# Design review: a minibinder for a Bacteroidota Rieske domain-containing protein

The target was a Rieske domain-containing protein from Bacteroidota.

Target sequence: MHHNHFGVVTESKIRYFFIYSLIVFLLVSCERNKNDVIPDVYVEFTIDIFDYQALESIAGSVVVDENDMRIIDREYAGGFDGNGIIIYRSMENEFMAYDRTCPHDYAVNGLSIKVNVDFTRAVCPKCSTYYELFSFGTPSDGPGQYPLKNYRTRFDGRYLRVWNN

Starting binder: MLETLRRYYEFLERLERRFERRPDLKDPEARRRLIMQIKMLKELVAQFEENGVTPEKLEAVKKIFEMILEAAEEIERADQ

This is the structural model for those sequences.
């Protein structure tokens, strides 16, 4: 008799704990999907910063893609639809990497449109949404409501690794 | 233009310290992102102070500064 009462209470707390943990896990996954309208493709490449003069300065940027012979593992540098990746130097030792695909035109119309860099911003030539490279790719003007898709970066003082796995 | 950049830098330093002293804010991710943006703008301003700035680049700094101020106000408003 005593075993049944103790077992029931313990099992209920464990079940509640697992349910709570599962809900938190699902919410994290949903948040990631809601904020990333550009489909994932495999991205994994390395650049030598010294090959890109525009990256010598903070707020400097370059666009790279799989046609850039200087890239290590360049076949994985195209991003979605091979549109390219914007590399933006946000600080002396920090870079940001953004998929060049306009998330508004993809989300609304399924179109694959390349945004163009305009100093600290990128602009879609079709919908005229401005994306703030300084502010994690967030839209600041125009119809777009989704940020640019970003990629992970690691800088060792000379080489920049970019990936999304 | 240089005196304006110096004033931005000094204000950003005070704003950075204000938010670094608030790990208790309800949205810690928003706080972390704001502090990062402040550091980024401080470094950009410092680069312009050293190397010179054009009116166009100064206007861009002003717009970023205003976005940072708006984000800071929103974080504090949401915490109340």
């Amino acid at each position: 008799m005593h075993h049944n009462h103790f077992g029931v209470v313990t099992e209920s707390k464990i079940r509640y704990f697992f349910i709570y943990s599962l809900i938190v896990f699902l919410l994290v996954s949903c948040e990631r999907n809601k904020n990333d309208v550009i489909p994932d493709v495999y991205v994994e490449f390395t650049i030598d910063i010294f090959d890109y003069q525009a990256l010598e300065s903070i707020a400097g940027s370059v666009v790279v893609d799989e046609n850039d012979m200087r890239i290590i593992d360049r076949e994985y540098a195209g991003g979605f639809d091979g549109n390219g990746i914007i590399i933006y130097r946000s600080m002396e030792n920090e870079f940001m990497a953004y998929d060049r695909t306009c998330p508004h035109d993809y989300a609304v119309n399924g179109l694959s449109i390349k945004v163009n860099v305009d100093f600290t911003r990128a602009v879609c030539p079709k919908c005229s949404t401005y994306y703030e490279l300084f502010s994690f790719g967030t839209p600041s003007d125009g119809p777009g409501q989704y940020p640019l898709k970003n990629y992970r970066t690691r800088f060792d003082g000379r080489y920049l690794r970019v990936w999304n796995n | 233009m240089l005196e304006t950049l110096r004033r931005y830098y000094e204000f950003l330093e005070r704003l950075e310290r204000r938010f670094e002293r608030r790990p208790d804010l309800k949205d810690p991710e928003a706080r972390r992102r704001l502090i990062m943006q402040i550091k980024m703008l401080k470094e950009l301003v410092a680069q312009f102070e050293e190397n010179g700035v054009t009116p166009e680049k100064l206007e861009a700094v002003k717009k970023i500064f205003e976005m940072i101020l708006e984000a800071a106000e929103e974080i504090e408003r949401a915490d109340q």

All structures and binding changes described here were computed, and none was checked by experiment.

## The binder helices around target Phe134

The thing to know about the binder swaps Met40Trp/Ala60Lys is that they were predicted to weaken binding greatly. Binder Met40, on helix 2, had nestled among target Ser90, Met91, Met96 and Phe134, while Ala60, on helix 3, touched target Phe119. The mutant could not be placed reliably, perhaps because larger side chains crowded these sites. The starting binder remained the template, the best design so far and the base for further swaps.

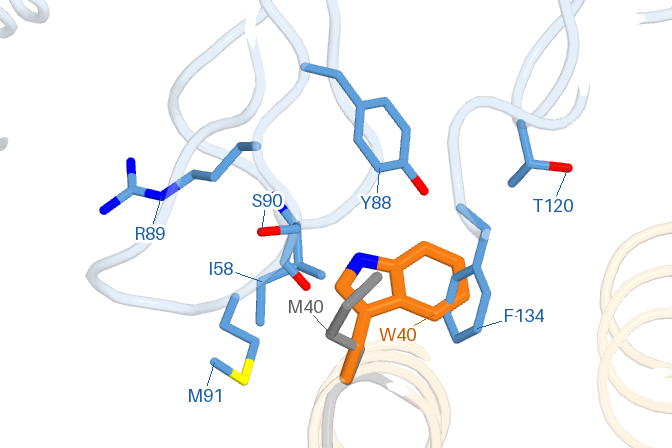
Met40Trp overlaid on the template's pose near target Ser90, Met91 and Phe134, with the old side chain gray, the new one orange and target residues blue. Each close-up shows one of several predicted models, with close polar atoms joined by dashes; a bond that most other predictions lack is treated as absent in the text.

Following Arg33Tyr/Glu43Met, predicted binding was far worse than the template's. Binder Arg33 had rested on target Phe136, and Glu43 had lain against target Met91 while hydrogen-bonding to the backbone of target Glu92. Methionine is a poor substitute in such a bond, which may explain why no dependable pose emerged.

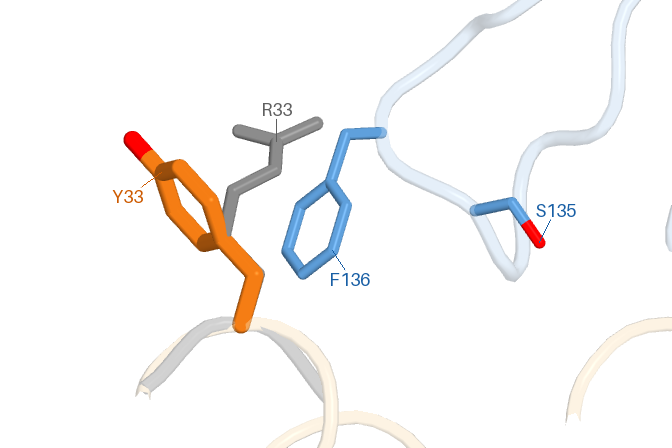
Arg33Tyr overlaid on the template's pose beside target Ser135 and Phe136.

When the binder took on Leu41Val/Ile64Tyr, the result was a large predicted loss of binding. Both positions still touched target Phe134, and binder Met67 and Ile68 joined them there. However, binder Met36, Leu44 and Lys57 lost their respective contacts with target Met91, Ala59 and Phe119, suggesting that repacking the centre cost contact around it.

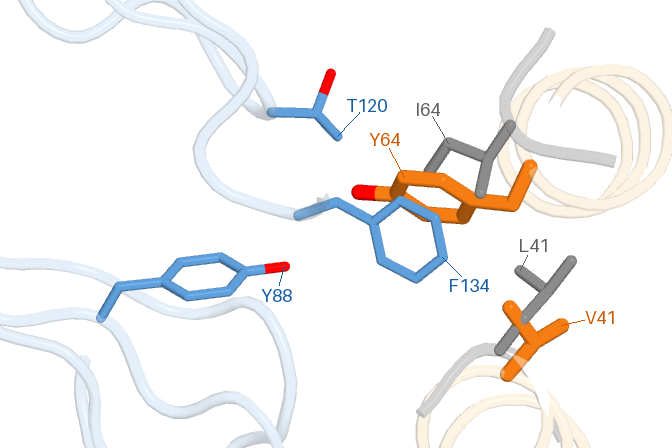
Leu41Val/Ile64Tyr with target Tyr88, Thr120 and Phe134.

The verdict on Gln37Phe/Leu44Trp was a predicted affinity far below the template's. Binder Gln37 had hydrogen-bonded to target Ser135 while touching the neighbouring Phe134 and Phe136, and Leu44 had met target Ile58 and Ala59. The mutant's placement was uncertain; losing the amide or adding bulk could each have been responsible.

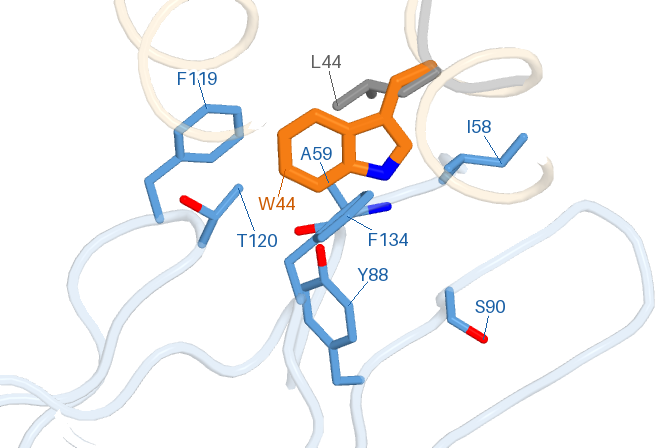
Leu44Trp overlaid on the template's pose near target Ile58, Ala59 and Phe119.

With Gln37Phe/Glu43Arg, the binder's modelled grip was much poorer, and it found no convincing position on the target. The swaps removed the side chains that had hydrogen-bonded to target Ser135 and the Glu92 backbone. Such bonds are directional, so they may have helped align helix 2.

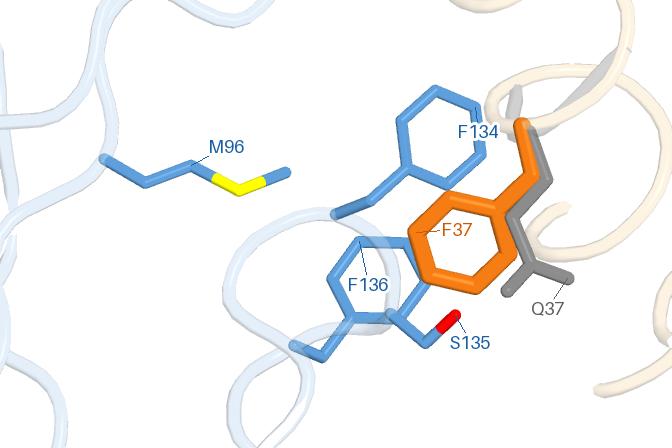
Gln37Phe overlaid on the template's pose beside target Phe134, Ser135 and Phe136.

Making Ala60Pro/Ile64Arg sent predicted binding sharply down and left the pose in doubt. Binder Ala60 had touched target Phe119, and Ile64 had covered target Thr120 and Phe134. Proline may have distorted helix 3, while arginine would have brought charge into a largely nonpolar site. None of the swaps so far was kept.

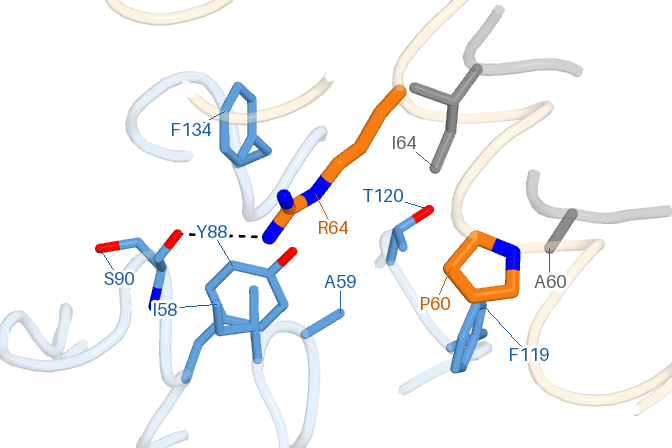
Ala60Pro/Ile64Arg with target Phe119, Thr120 and Phe134.

The point about Gln37Met/Ile64Met is that it strengthened the predicted interaction, and this mutant became the template. Both methionines kept their predecessors' packing partners, although the hydrogen bond to target Ser135 disappeared. Binder Ile68 now reached target Phe134, and binder Glu56 replaced Lys57 against target Phe119. Flexible methionine may have fitted the aromatic surface better, but neither swap was tested alone.

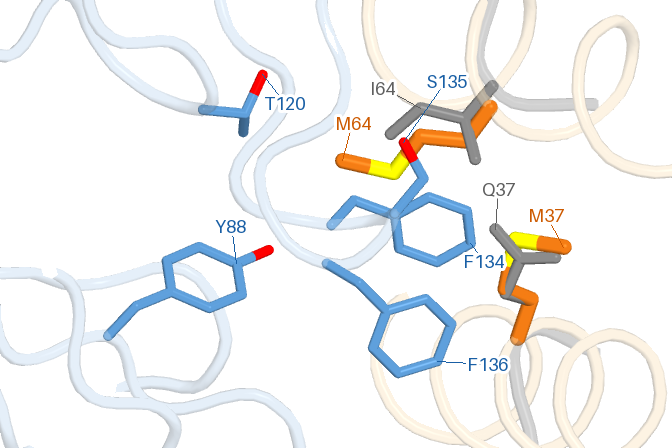
Gln37Met/Ile64Met with target Thr120, Phe134, Ser135 and Phe136.

## The flanks at target Phe136, Met91 and Phe119

After Arg33Leu/Leu41Trp, the target was expected to be bound far less well than by the new template. Binder Arg33 had lain on target Phe136, and Leu41 on target Phe134. No trustworthy pose remained. Leucine may have lacked arginine's reach and its attraction to aromatic rings, or tryptophan may have been too large.

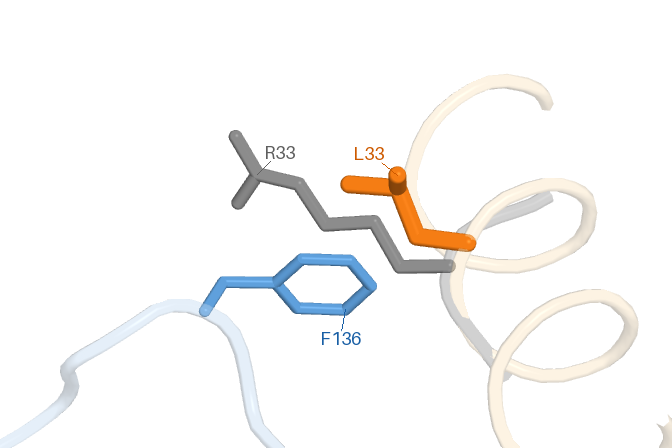
Arg33Leu overlaid on the template's pose beside target Phe136.

Giving the binder Glu43Lys/Lys57Arg produced a large computed loss of binding, with no settled pose. Binder Lys57 had only grazed target Phe119, and arginine preserved its charge. Reversing the charge of Glu43, which had bonded to the backbone of target Glu92, therefore seemed the likelier cause.

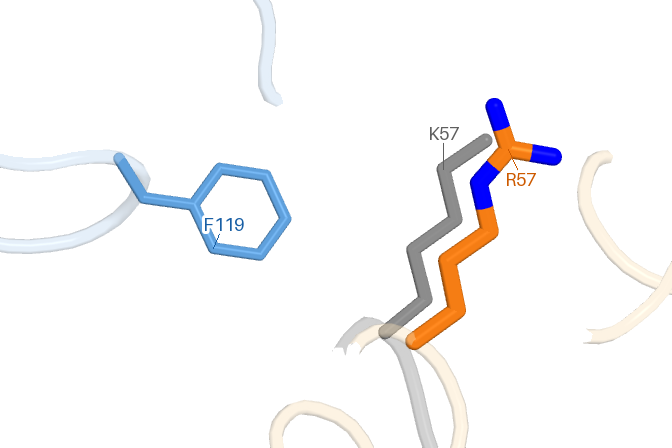
Lys57Arg overlaid on the template's pose beside target Phe119.

For Met36Phe/Lys63Glu, predicted affinity was greatly diminished. Binder Met36 had touched target Met91 and Phe136, while Lys63 sat near the similarly charged target Arg121. Glutamate might have relieved that repulsion, yet the mutant could not be positioned with confidence. Possibly the rigid ring at 36 fitted badly, or the site did not favor an acid.

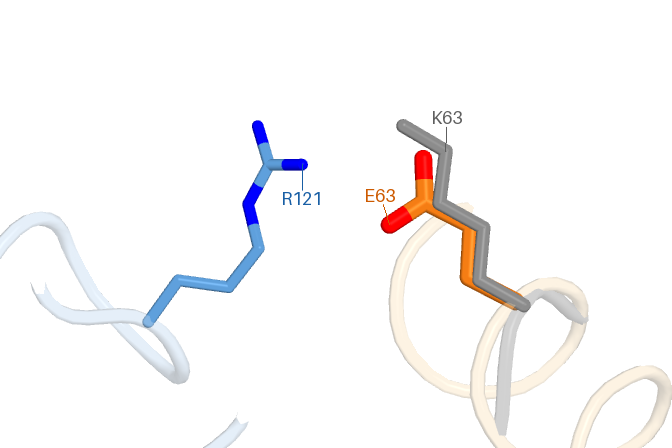
Lys63Glu overlaid on the template's pose beside target Arg121.

With Lys39Pro/Met40Asp, the binder was predicted to hold the target far more weakly, and its placement was unresolved. Binder Lys39 had merely brushed target Met91, but proline there could have disrupted helix 2. Aspartate would also have put a charge where Met40 met target Met91, Met96 and Phe134. The template stayed unchanged.

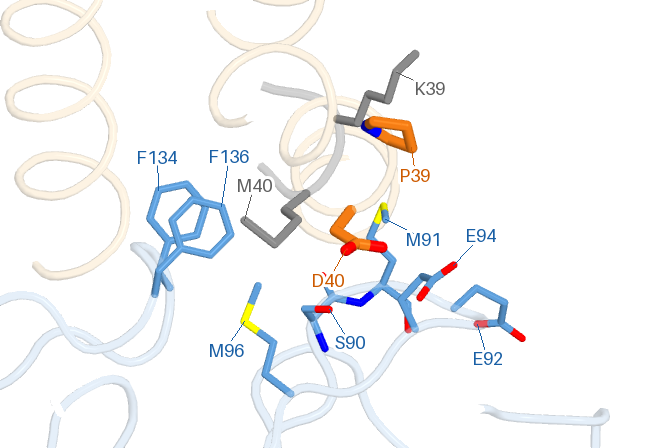
Lys39Pro/Met40Asp overlaid on the template's pose near target Met91, Met96 and Phe134.

Making Met37Gln/Glu49Ile raised predicted binding, and both swaps entered the template alongside Met64. Restoring binder Gln37 recovered the hydrogen bond to target Ser135. Binder Phe48 and Lys57 took over from Glu56 against target Phe119, while Leu41 left target Phe134. Position 49 had no steady target contact before or after, though it may have acted indirectly. The result hinted that the earlier gain owed more to Met64 than to Met37.

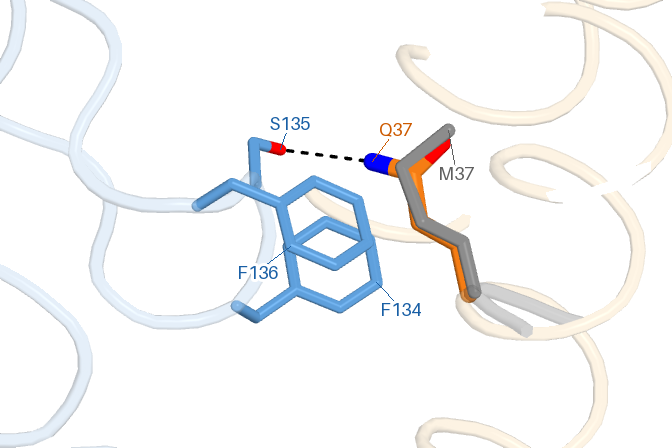
Met37Gln with target Phe134, Ser135 and Phe136.

## Binder helix 3 and the contacts with the target backbone

The finding for Glu43Trp/Ile68Met was a much weaker predicted interaction, without a reliable pose. Binder Glu43 had engaged target Met91 and Glu92, and Ile68 had leaned on target Phe134. Tryptophan could not accept the backbone hydrogen bond, a plausible cause, although the swap at 68 may have contributed.

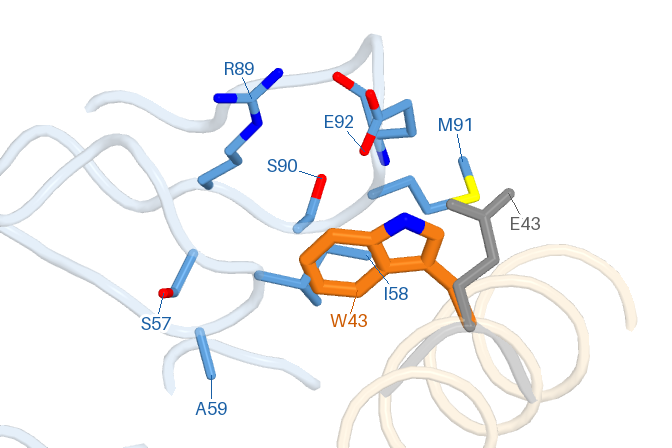
Glu43Trp overlaid on the template's pose near target Ser90, Met91 and Glu92.

Following Met64Leu/Ile68Phe, modelled binding fell far below the template's, and the binder shifted. Both new side chains touched target Phe134, as binder Leu41 now did, but position 64 lost target Thr120. Binder Lys63 also moved away from target Arg121. Since both swaps were nonpolar, the site appeared sensitive to shape.

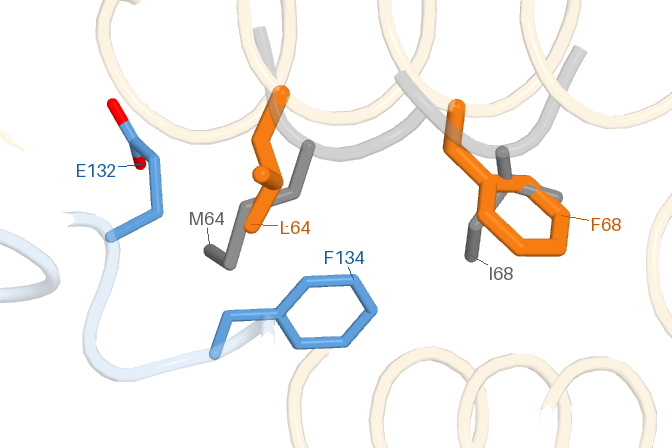
Met64Leu/Ile68Phe near target Glu132 and Phe134, with the template overlaid on the mutant's pose.

Once the binder took on Glu56Ser/Met64Arg, a large loss of binding was predicted and its position became uncertain. Binder Glu56 had made no lasting contact in this template, whereas Met64 had lain across target Thr120 and Phe134. As with the earlier arginine at 64, burying a charge was the more plausible problem.

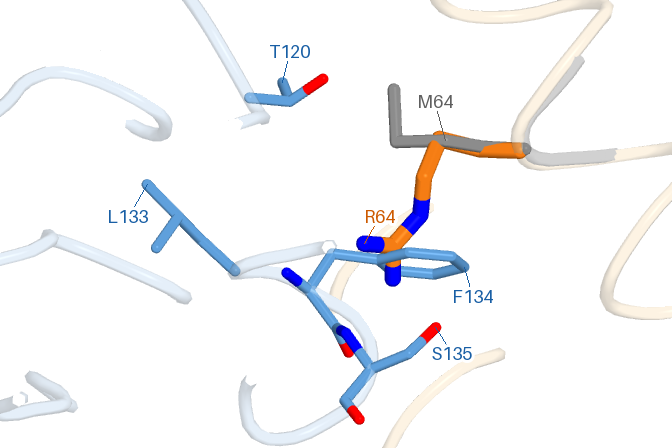
Met64Arg overlaid on the template's pose near target Thr120 and Phe134.

The verdict on Glu43Phe/Gln47Ile was a steep drop in computed affinity, so the template stood. Binder Gln47 had touched target Ser57 and Ile58 and hydrogen-bonded to the latter's backbone, as Glu43 had to that of target Glu92. Neither replacement could form these bonds, which may be why no clear pose was found.

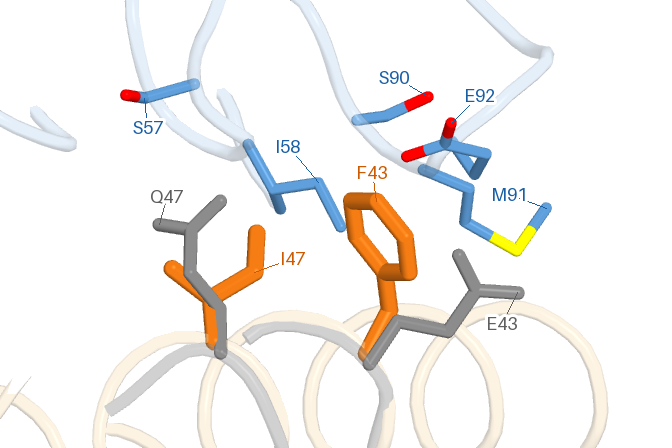
Glu43Phe/Gln47Ile overlaid on the template's pose near target Ser57, Ile58, Met91 and Glu92.

With Phe11Glu/Lys63Arg, the binder was predicted to grip the target better, and both swaps were kept. Binder Arg63 remained near the positive charge of target Arg121, but now packed against that residue, hydrogen-bonded to target Thr120 and formed a salt bridge with target Glu132. Its broad guanidinium group probably gained more than the repulsion cost. Binder position 11, on helix 1, had no steady target contact in either form, so the contacts did not reveal its contribution.

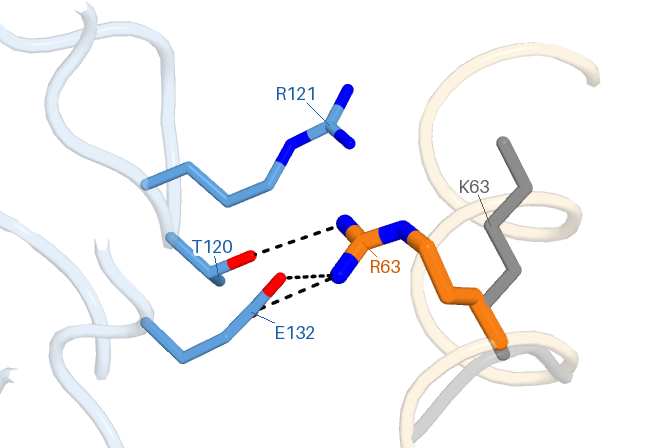
Lys63Arg with target Thr120, Arg121 and Glu132.

## The interface as a whole

That mutant was the best overall. It differed from the start by Phe11Glu/Glu49Ile/Lys63Arg/Ile64Met and had far better predicted binding, with a confidently modelled interface.

Final binder: MLETLRRYYEELERLERRFERRPDLKDPEARRRLIMQIKMLKELVAQFIENGVTPEKLEAVKRMFEMILEAAEEIERADQ

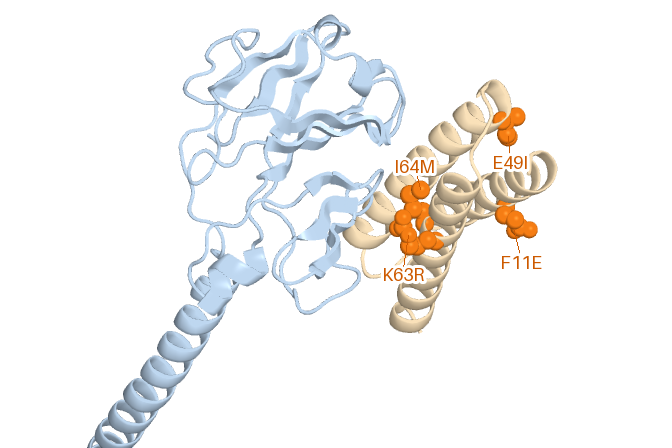
The final complex, with the target pale blue, the binder pale orange and side chains that differ from the start as orange spheres.

The predictions favored a nonpolar centre around target Phe134, made of flexible methionines at binder positions 40, 64 and 67, together with Ile68. Around it, binder Arg33 and Met36 covered target Phe136, Leu44 met target Ile58 and Ala59, and binder Phe48, Lys57 and Ala60 lay against target Phe119.

They also favored specific polar side chains on the binder: Gln37 for target Ser135, Glu43 and Gln47 for the target backbone, and Arg63 for target Thr120 and Glu132. Binder Glu11 and Ile49 were carried along without an evident interface role.

The predictions disfavored mutants that added aromatic rings at the interface, put charge at 40 or 64, placed proline in the contacting helices, or replaced Glu43. Every mutant carried two swaps, so these preferences for individual positions remained inferences.